Client: The target is N-alpha-acetyltransferase 40 from Pneumocystis: MDLKKDNIAKIANSLCLNDLRNLMPYDKIYNYKNDDIYEVELFDMKNIKEKDIYYCFCLVKENLEEMYKRSSFGWSSRRKLKEMKAKNTKYIIIRKEKKQDIIGFLSYQIVTEVGEHVIYCYEIQVLQAYRGFGVGYNLMKIMEILGLKLGLQKVMLTVFNCNISALRFYEKMG

The starting nanobody is: QVQLQESGGGLVQAGGSLRLSCAASGSSLRILAMGWYRQAPGKQREFVAISMDDITDYAGSVKGRFTISRDNAKNTVYLQMNSLEPEDTAVYYCNVMTTSGYYWGQGTQVTVSA

Where do they meet, numbering each chain sequentially?

Consultant: Mainly along a target helix, where Tyr54, Tyr55, Phe57, Cys58 and Leu59 lie between charged Glu50 and Lys51 at one end and Lys61 and Glu62 at the other. A second helix and two loops flank it. All structures and binding effects here are computed, not measured, and may be mistaken.

Client: How does the nanobody mutant Asp53→Phe/Ile55→Leu stack up against the start?

Consultant: Ahead, in predicted binding. In CDR2, Phe53 gives up a hydrogen bond to target Ser77 but adds Cys58 to its Lys61 contact. Leu55 settles against target Phe57 and Leu81, where isoleucine hardly reached. Either nonpolar contact could help. This becomes the template, the best design so far, on which substitutions are made.

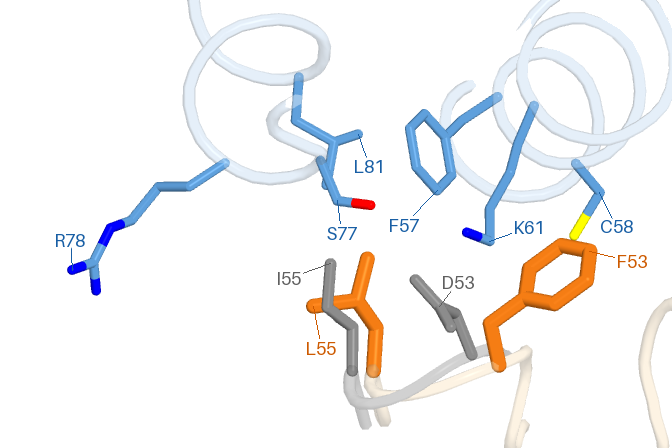
Asp53→Phe/Ile55→Leu near target Phe57, Cys58, Lys61 and Leu81, with old side chains gray, new ones orange and target residues blue. Dashes in these pictures mark polar contacts in a single prediction; the text goes by what most predictions agree on, which may be fewer bonds.

Client: Does Phe53→Asp/Asp54→Glu improve affinity?

Consultant: No, predicted affinity drops. Asp53 forms a salt bridge with target Lys61 but leaves Cys58, while binder residue 54 only grazes target Ser77 either way. Here the charge pair may not repay the lost packing.

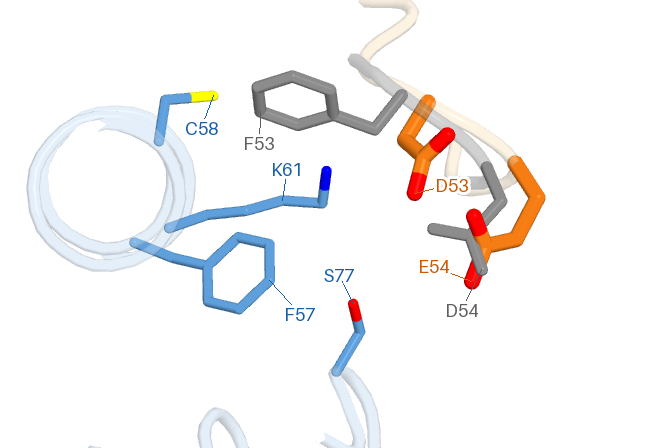
Phe53→Asp/Asp54→Glu near target Cys58, Lys61 and Ser77.

Client: Compared with the template, has Phe53→Asp/Met97→Ala improved binding?

Consultant: No, predicted binding declines sharply, and there is no reliable pose to inspect. In the template, CDR3's Met97 covers target Tyr55, Cys58 and Leu59. Alanine plausibly leaves a hollow there, though its effect isn't isolated.

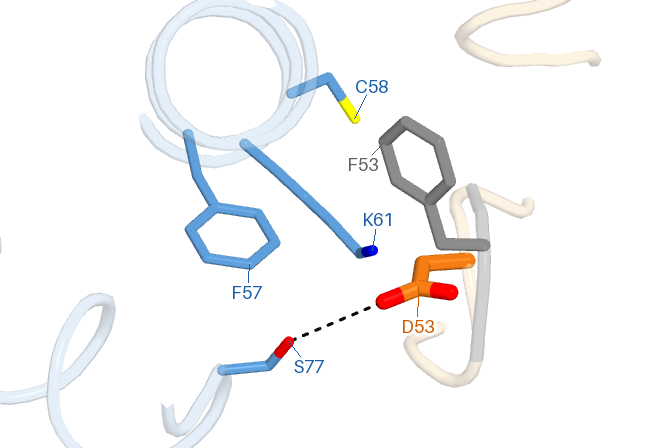
Phe53→Asp with target Phe57, Cys58, Lys61 and Ser77.

Client: Arg30→Lys/Leu55→Gln: gain, loss, or wash?

Consultant: A predicted wash, so the template stays. Lys30 in CDR1 preserves the salt bridge to target Glu62. Gln55 keeps target Leu81 but loses Phe57, which binder Met52 picks up, perhaps compensating.

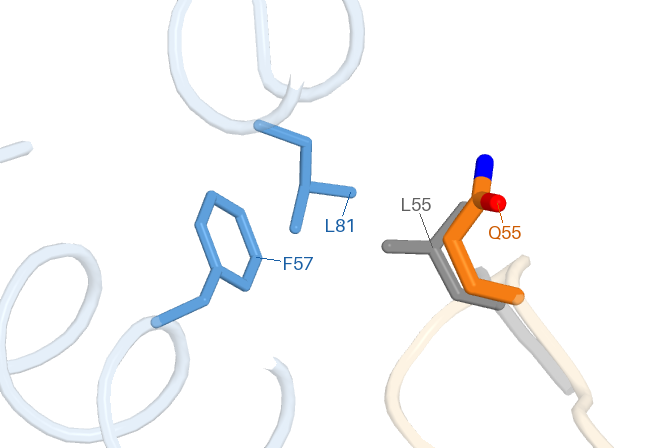
Leu55→Gln beside target Phe57 and Leu81.

Client: Does Thr99→His/Tyr102→Arg damage the interface?

Consultant: Yes, binding is expected to suffer badly. In CDR3, His99 hydrogen-bonds to target Glu62 but loses threonine's backbone bond to Ala129. Arg102 pairs with target Asp52, yet sits near the like-charged Arg95 and lacks tyrosine's bond to the target Ile102 backbone. The nanobody shifts, breaking the bond from its Tyr37 to target Tyr55.

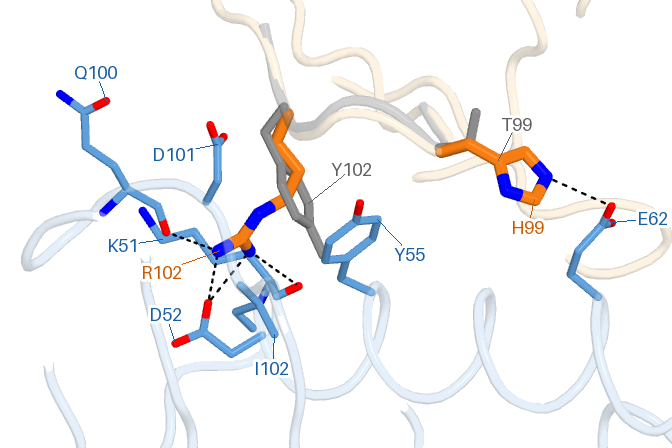
Thr99→His/Tyr102→Arg near target Asp52, Tyr55, Glu62 and Ile102, with the old binder laid onto the new pose.

Client: Suppose someone swaps in Leu32→Val/Ser100→Asn. Is that an upgrade?

Consultant: No, a predicted downgrade. Val32 still touches target Glu62 and adds Cys58, while binder residue 100 only skims target Ala129 in both versions. The contacts don't explain this loss.

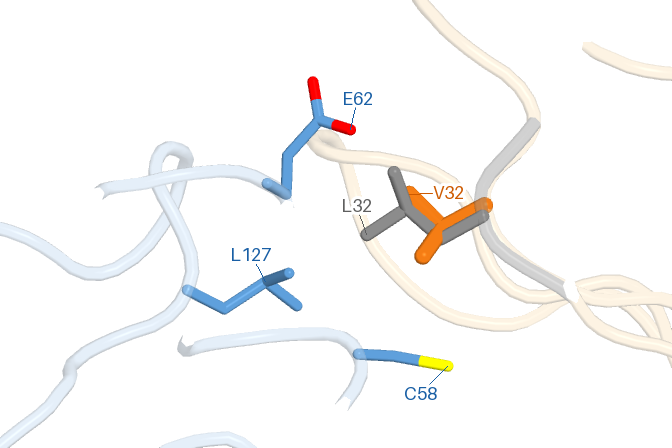
Leu32→Val near target Cys58, Glu62 and Leu127.

Client: How does Arg30→His/Met52→His stack up against the template?

Consultant: Far behind, as modelled. His30 holds target Glu62 by a hydrogen bond instead of a salt bridge, as suits a mostly neutral side chain. His52 adds target Phe57 to methionine's Tyr54 and Cys58 contacts, but puts a polar ring on a largely nonpolar patch. Either could be costly.

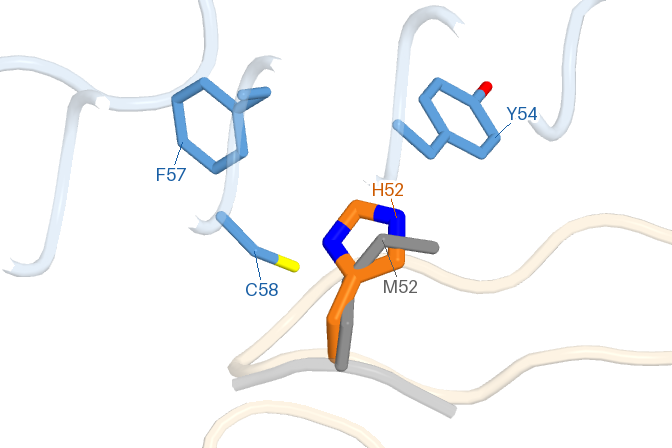
Met52→His beside target Tyr54, Phe57 and Cys58.

Client: Does Arg30→Tyr/Leu32→Phe raise affinity?

Consultant: No, computed affinity falls steeply. Tyr30 hydrogen-bonds to target Glu62 but cannot pair charges with it. The bulkier Phe32 adds target Cys58, while binder Thr99 loses touch with Glu62. Losing the positive charge is a plausible cause, although this mutant cannot separate that from crowding.

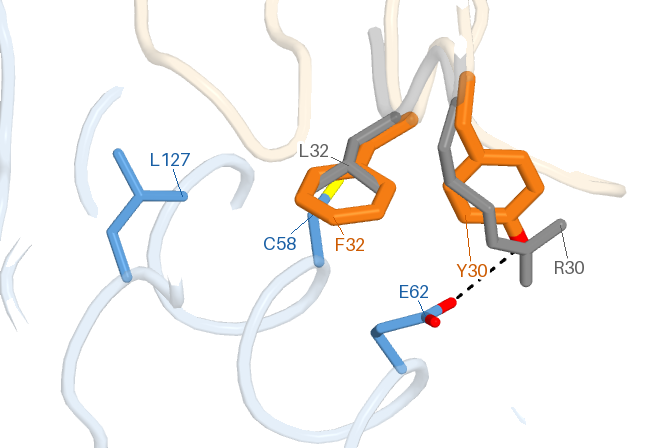
Arg30→Tyr/Leu32→Phe near target Cys58 and Glu62.

Client: Against the template, does Phe53→Asp/Leu55→Asp bind better?

Consultant: No, it is predicted to bind far worse. Asp53 loses target Cys58, and Asp55 trades target Phe57 and Leu81 for a hydrogen bond to Ser77. The pose moves, taking binder Tyr37 and Ile50 out of their contacts with target Tyr55. Carboxylates are costly to remove from water and probably cover this surface poorly.

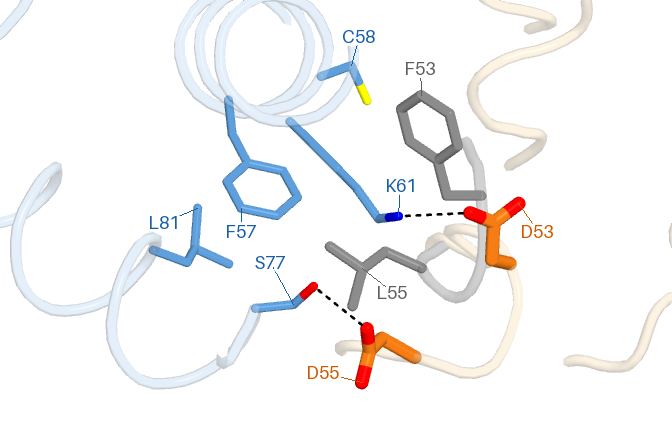
Phe53→Asp/Leu55→Asp near target Phe57, Cys58, Ser77 and Leu81.

Client: Quick check on Phe53→Asp/Ser100→Arg: gain, loss, or wash?

Consultant: A predicted loss. Asp53 again exchanges contact with target Cys58 for a salt bridge to Lys61. Arg100 merely brushes target Ala129 and Tyr130, so it seems to offer little more than serine.

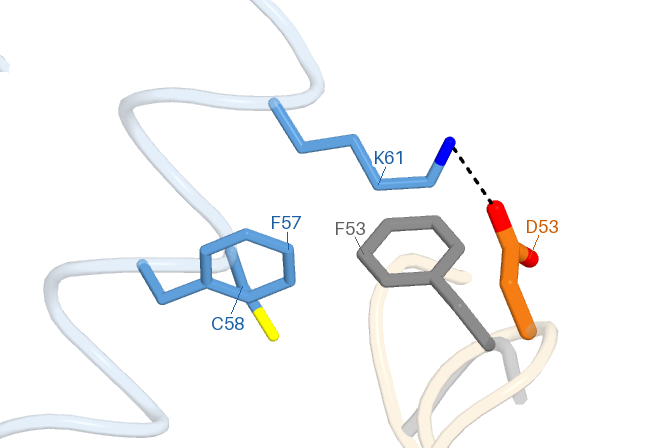
Phe53→Asp beside target Phe57, Cys58 and Lys61.

Client: Does Leu55→Ile/Tyr102→Thr harm the interface?

Consultant: Yes, modelled binding suffers greatly. Thr102 stays against target Asp101 but loses Tyr55, Ile102 and Leu127, suggesting it is too short to span them as tyrosine does. Ile55 keeps target Phe57 and trades Leu81 for Ser77 and Arg78, which may also contribute.

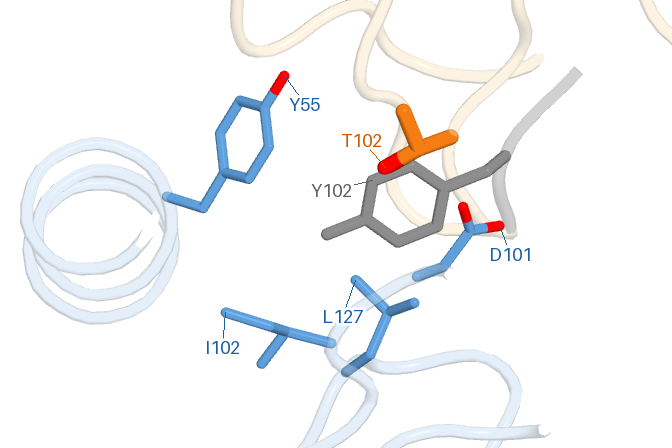
Tyr102→Thr among target Tyr55, Asp101, Ile102 and Leu127.

Client: Would Met52→Ala/Phe53→Asp be an upgrade?

Consultant: Yes, a predicted upgrade, and the new template. Ala52 largely gives up methionine's contacts with target Tyr54 and Cys58. Asp53, however, now rests on target Phe57 and combines the Lys61 salt bridge with a hydrogen bond to Ser77. The backbone of binder Thr56 also bonds to target Tyr54. Every mutant restoring Asp53 beside Met52 fares worse, so the smaller neighbour may let the loop settle where aspartate is useful.

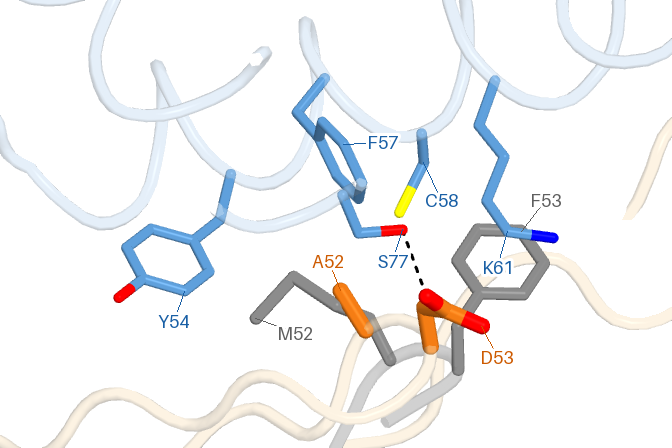
Met52→Ala/Phe53→Asp near target Tyr54, Phe57, Lys61 and Ser77.

Client: How does Arg30→Ser/Tyr102→Arg compare with that template?

Consultant: Far behind in predicted binding, with no trustworthy pose. The substitutions remove both the arginine paired with target Glu62 and the ring lying against target Tyr55, Asp101 and Ile102. Their separate costs are unknown.

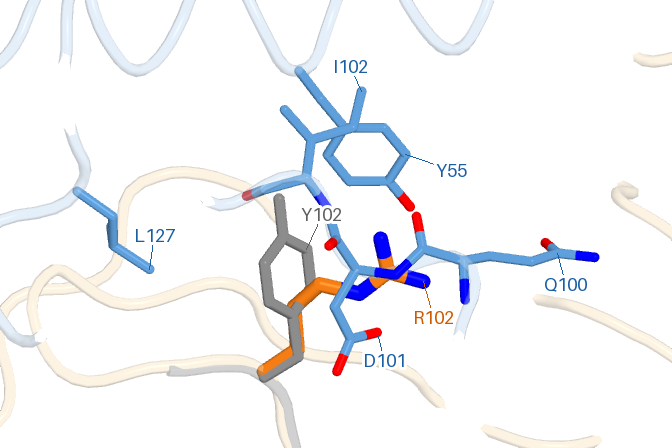
Tyr102→Arg near target Tyr55, Asp101 and Ile102, with the mutant laid onto the earlier design's pose.

Client: Does Asp57→Leu improve affinity?

Consultant: Yes, predicted affinity improves, and Leu57 joins the template. In CDR2, Asp57 sits close to target Glu50, negative against negative. Leucine keeps the contacts with target Glu50 and Tyr54 and adds Lys51. This lone substitution earns the credit, probably by relieving repulsion and adding nonpolar packing.

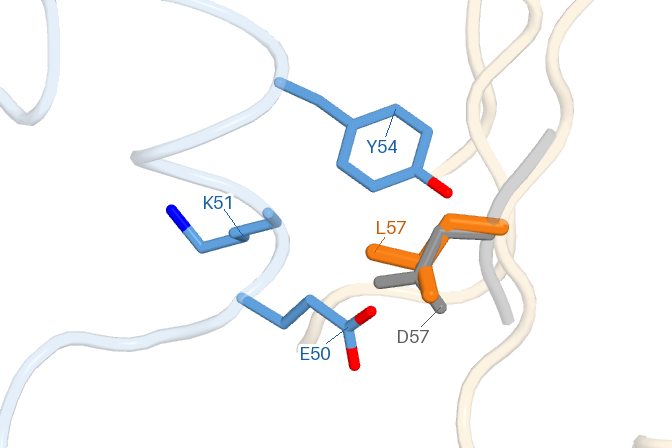
Asp57→Leu beside target Glu50, Lys51 and Tyr54.

Client: Relative to the updated template, has Ala52→Phe/Thr99→Pro improved binding?

Consultant: No, computed binding declines. Phe52 reaches target Tyr54, Phe57 and Cys58, but binder Ile50 and Thr56 lose their hold on target Tyr54, and binder Leu55 leaves target Leu81. The ring may displace its neighbours. Pro99 keeps the backbone bond to target Ala129 but loses Glu62, another possible cost.

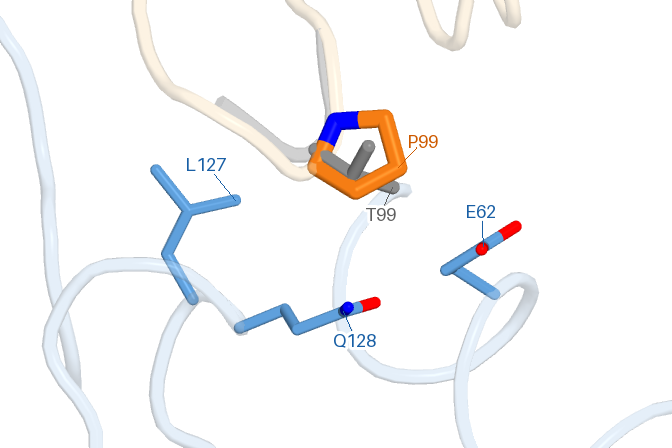
Thr99→Pro near target Glu62, Leu127 and Gln128.

Client: And Asp54→Asn/Asn95→His: gain, loss, or wash?

Consultant: A wash, by prediction, so neither is kept. Binder residue 54 remains at the fringe, near target Ser77. His95 in CDR3 preserves the hydrogen bond to target Tyr55 and adds packing there without evident benefit.

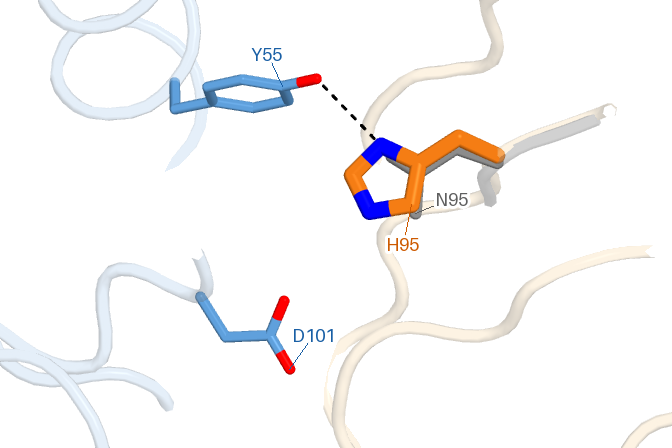
Asn95→His beside target Tyr55 and Asp101.

Client: Which design is best overall?

Consultant: The one carrying Met52→Ala/Ile55→Leu/Asp57→Leu, with residue 53 back to aspartate. Its interface is confidently modelled, and its predicted binding is far better than the start's.

Its sequence is: QVQLQESGGGLVQAGGSLRLSCAASGSSLRILAMGWYRQAPGKQREFVAISADDLTLYAGSVKGRFTISRDNAKNTVYLQMNSLEPEDTAVYYCNVMTTSGYYWGQGTQVTVSA

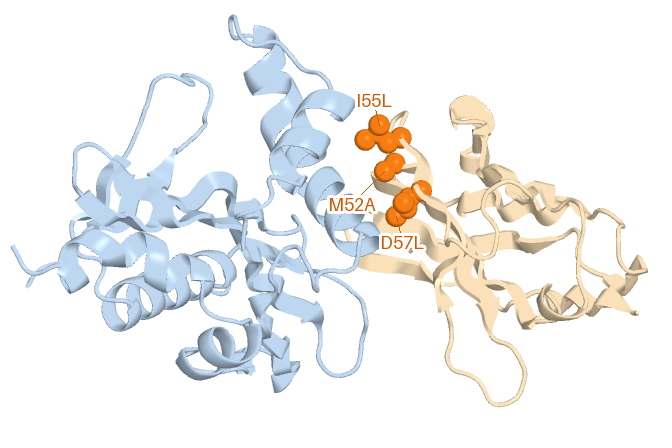
The whole final complex, with the target pale blue, the binder pale orange and side chains differing from the start as orange spheres.

Client: What does this target want from a binder?

Consultant: The predictions favor enclosing target Tyr55 with the binder's nonpolar Ile50 and Met97, aromatic Tyr102, and hydrogen bonds from Tyr37 and residue 95. They favor a positive side chain at binder position 30, arginine or lysine, facing target Glu62, while binder Thr99 links that glutamate to the target's Ala129 loop.

In CDR2, they favor small Ala52 together with Asp53, which engages target Lys61 and Ser77. Leucine suits binder position 55, over target Phe57 and Leu81, and position 57, beside target Glu50.

They argue against acids at binder positions 55 and 57, rings at 52, a neutral residue at 30, shrinking Met97 and replacing Tyr102. Most of that evidence comes from paired substitutions, so the preference for leucine over aspartate at 57 is the most direct.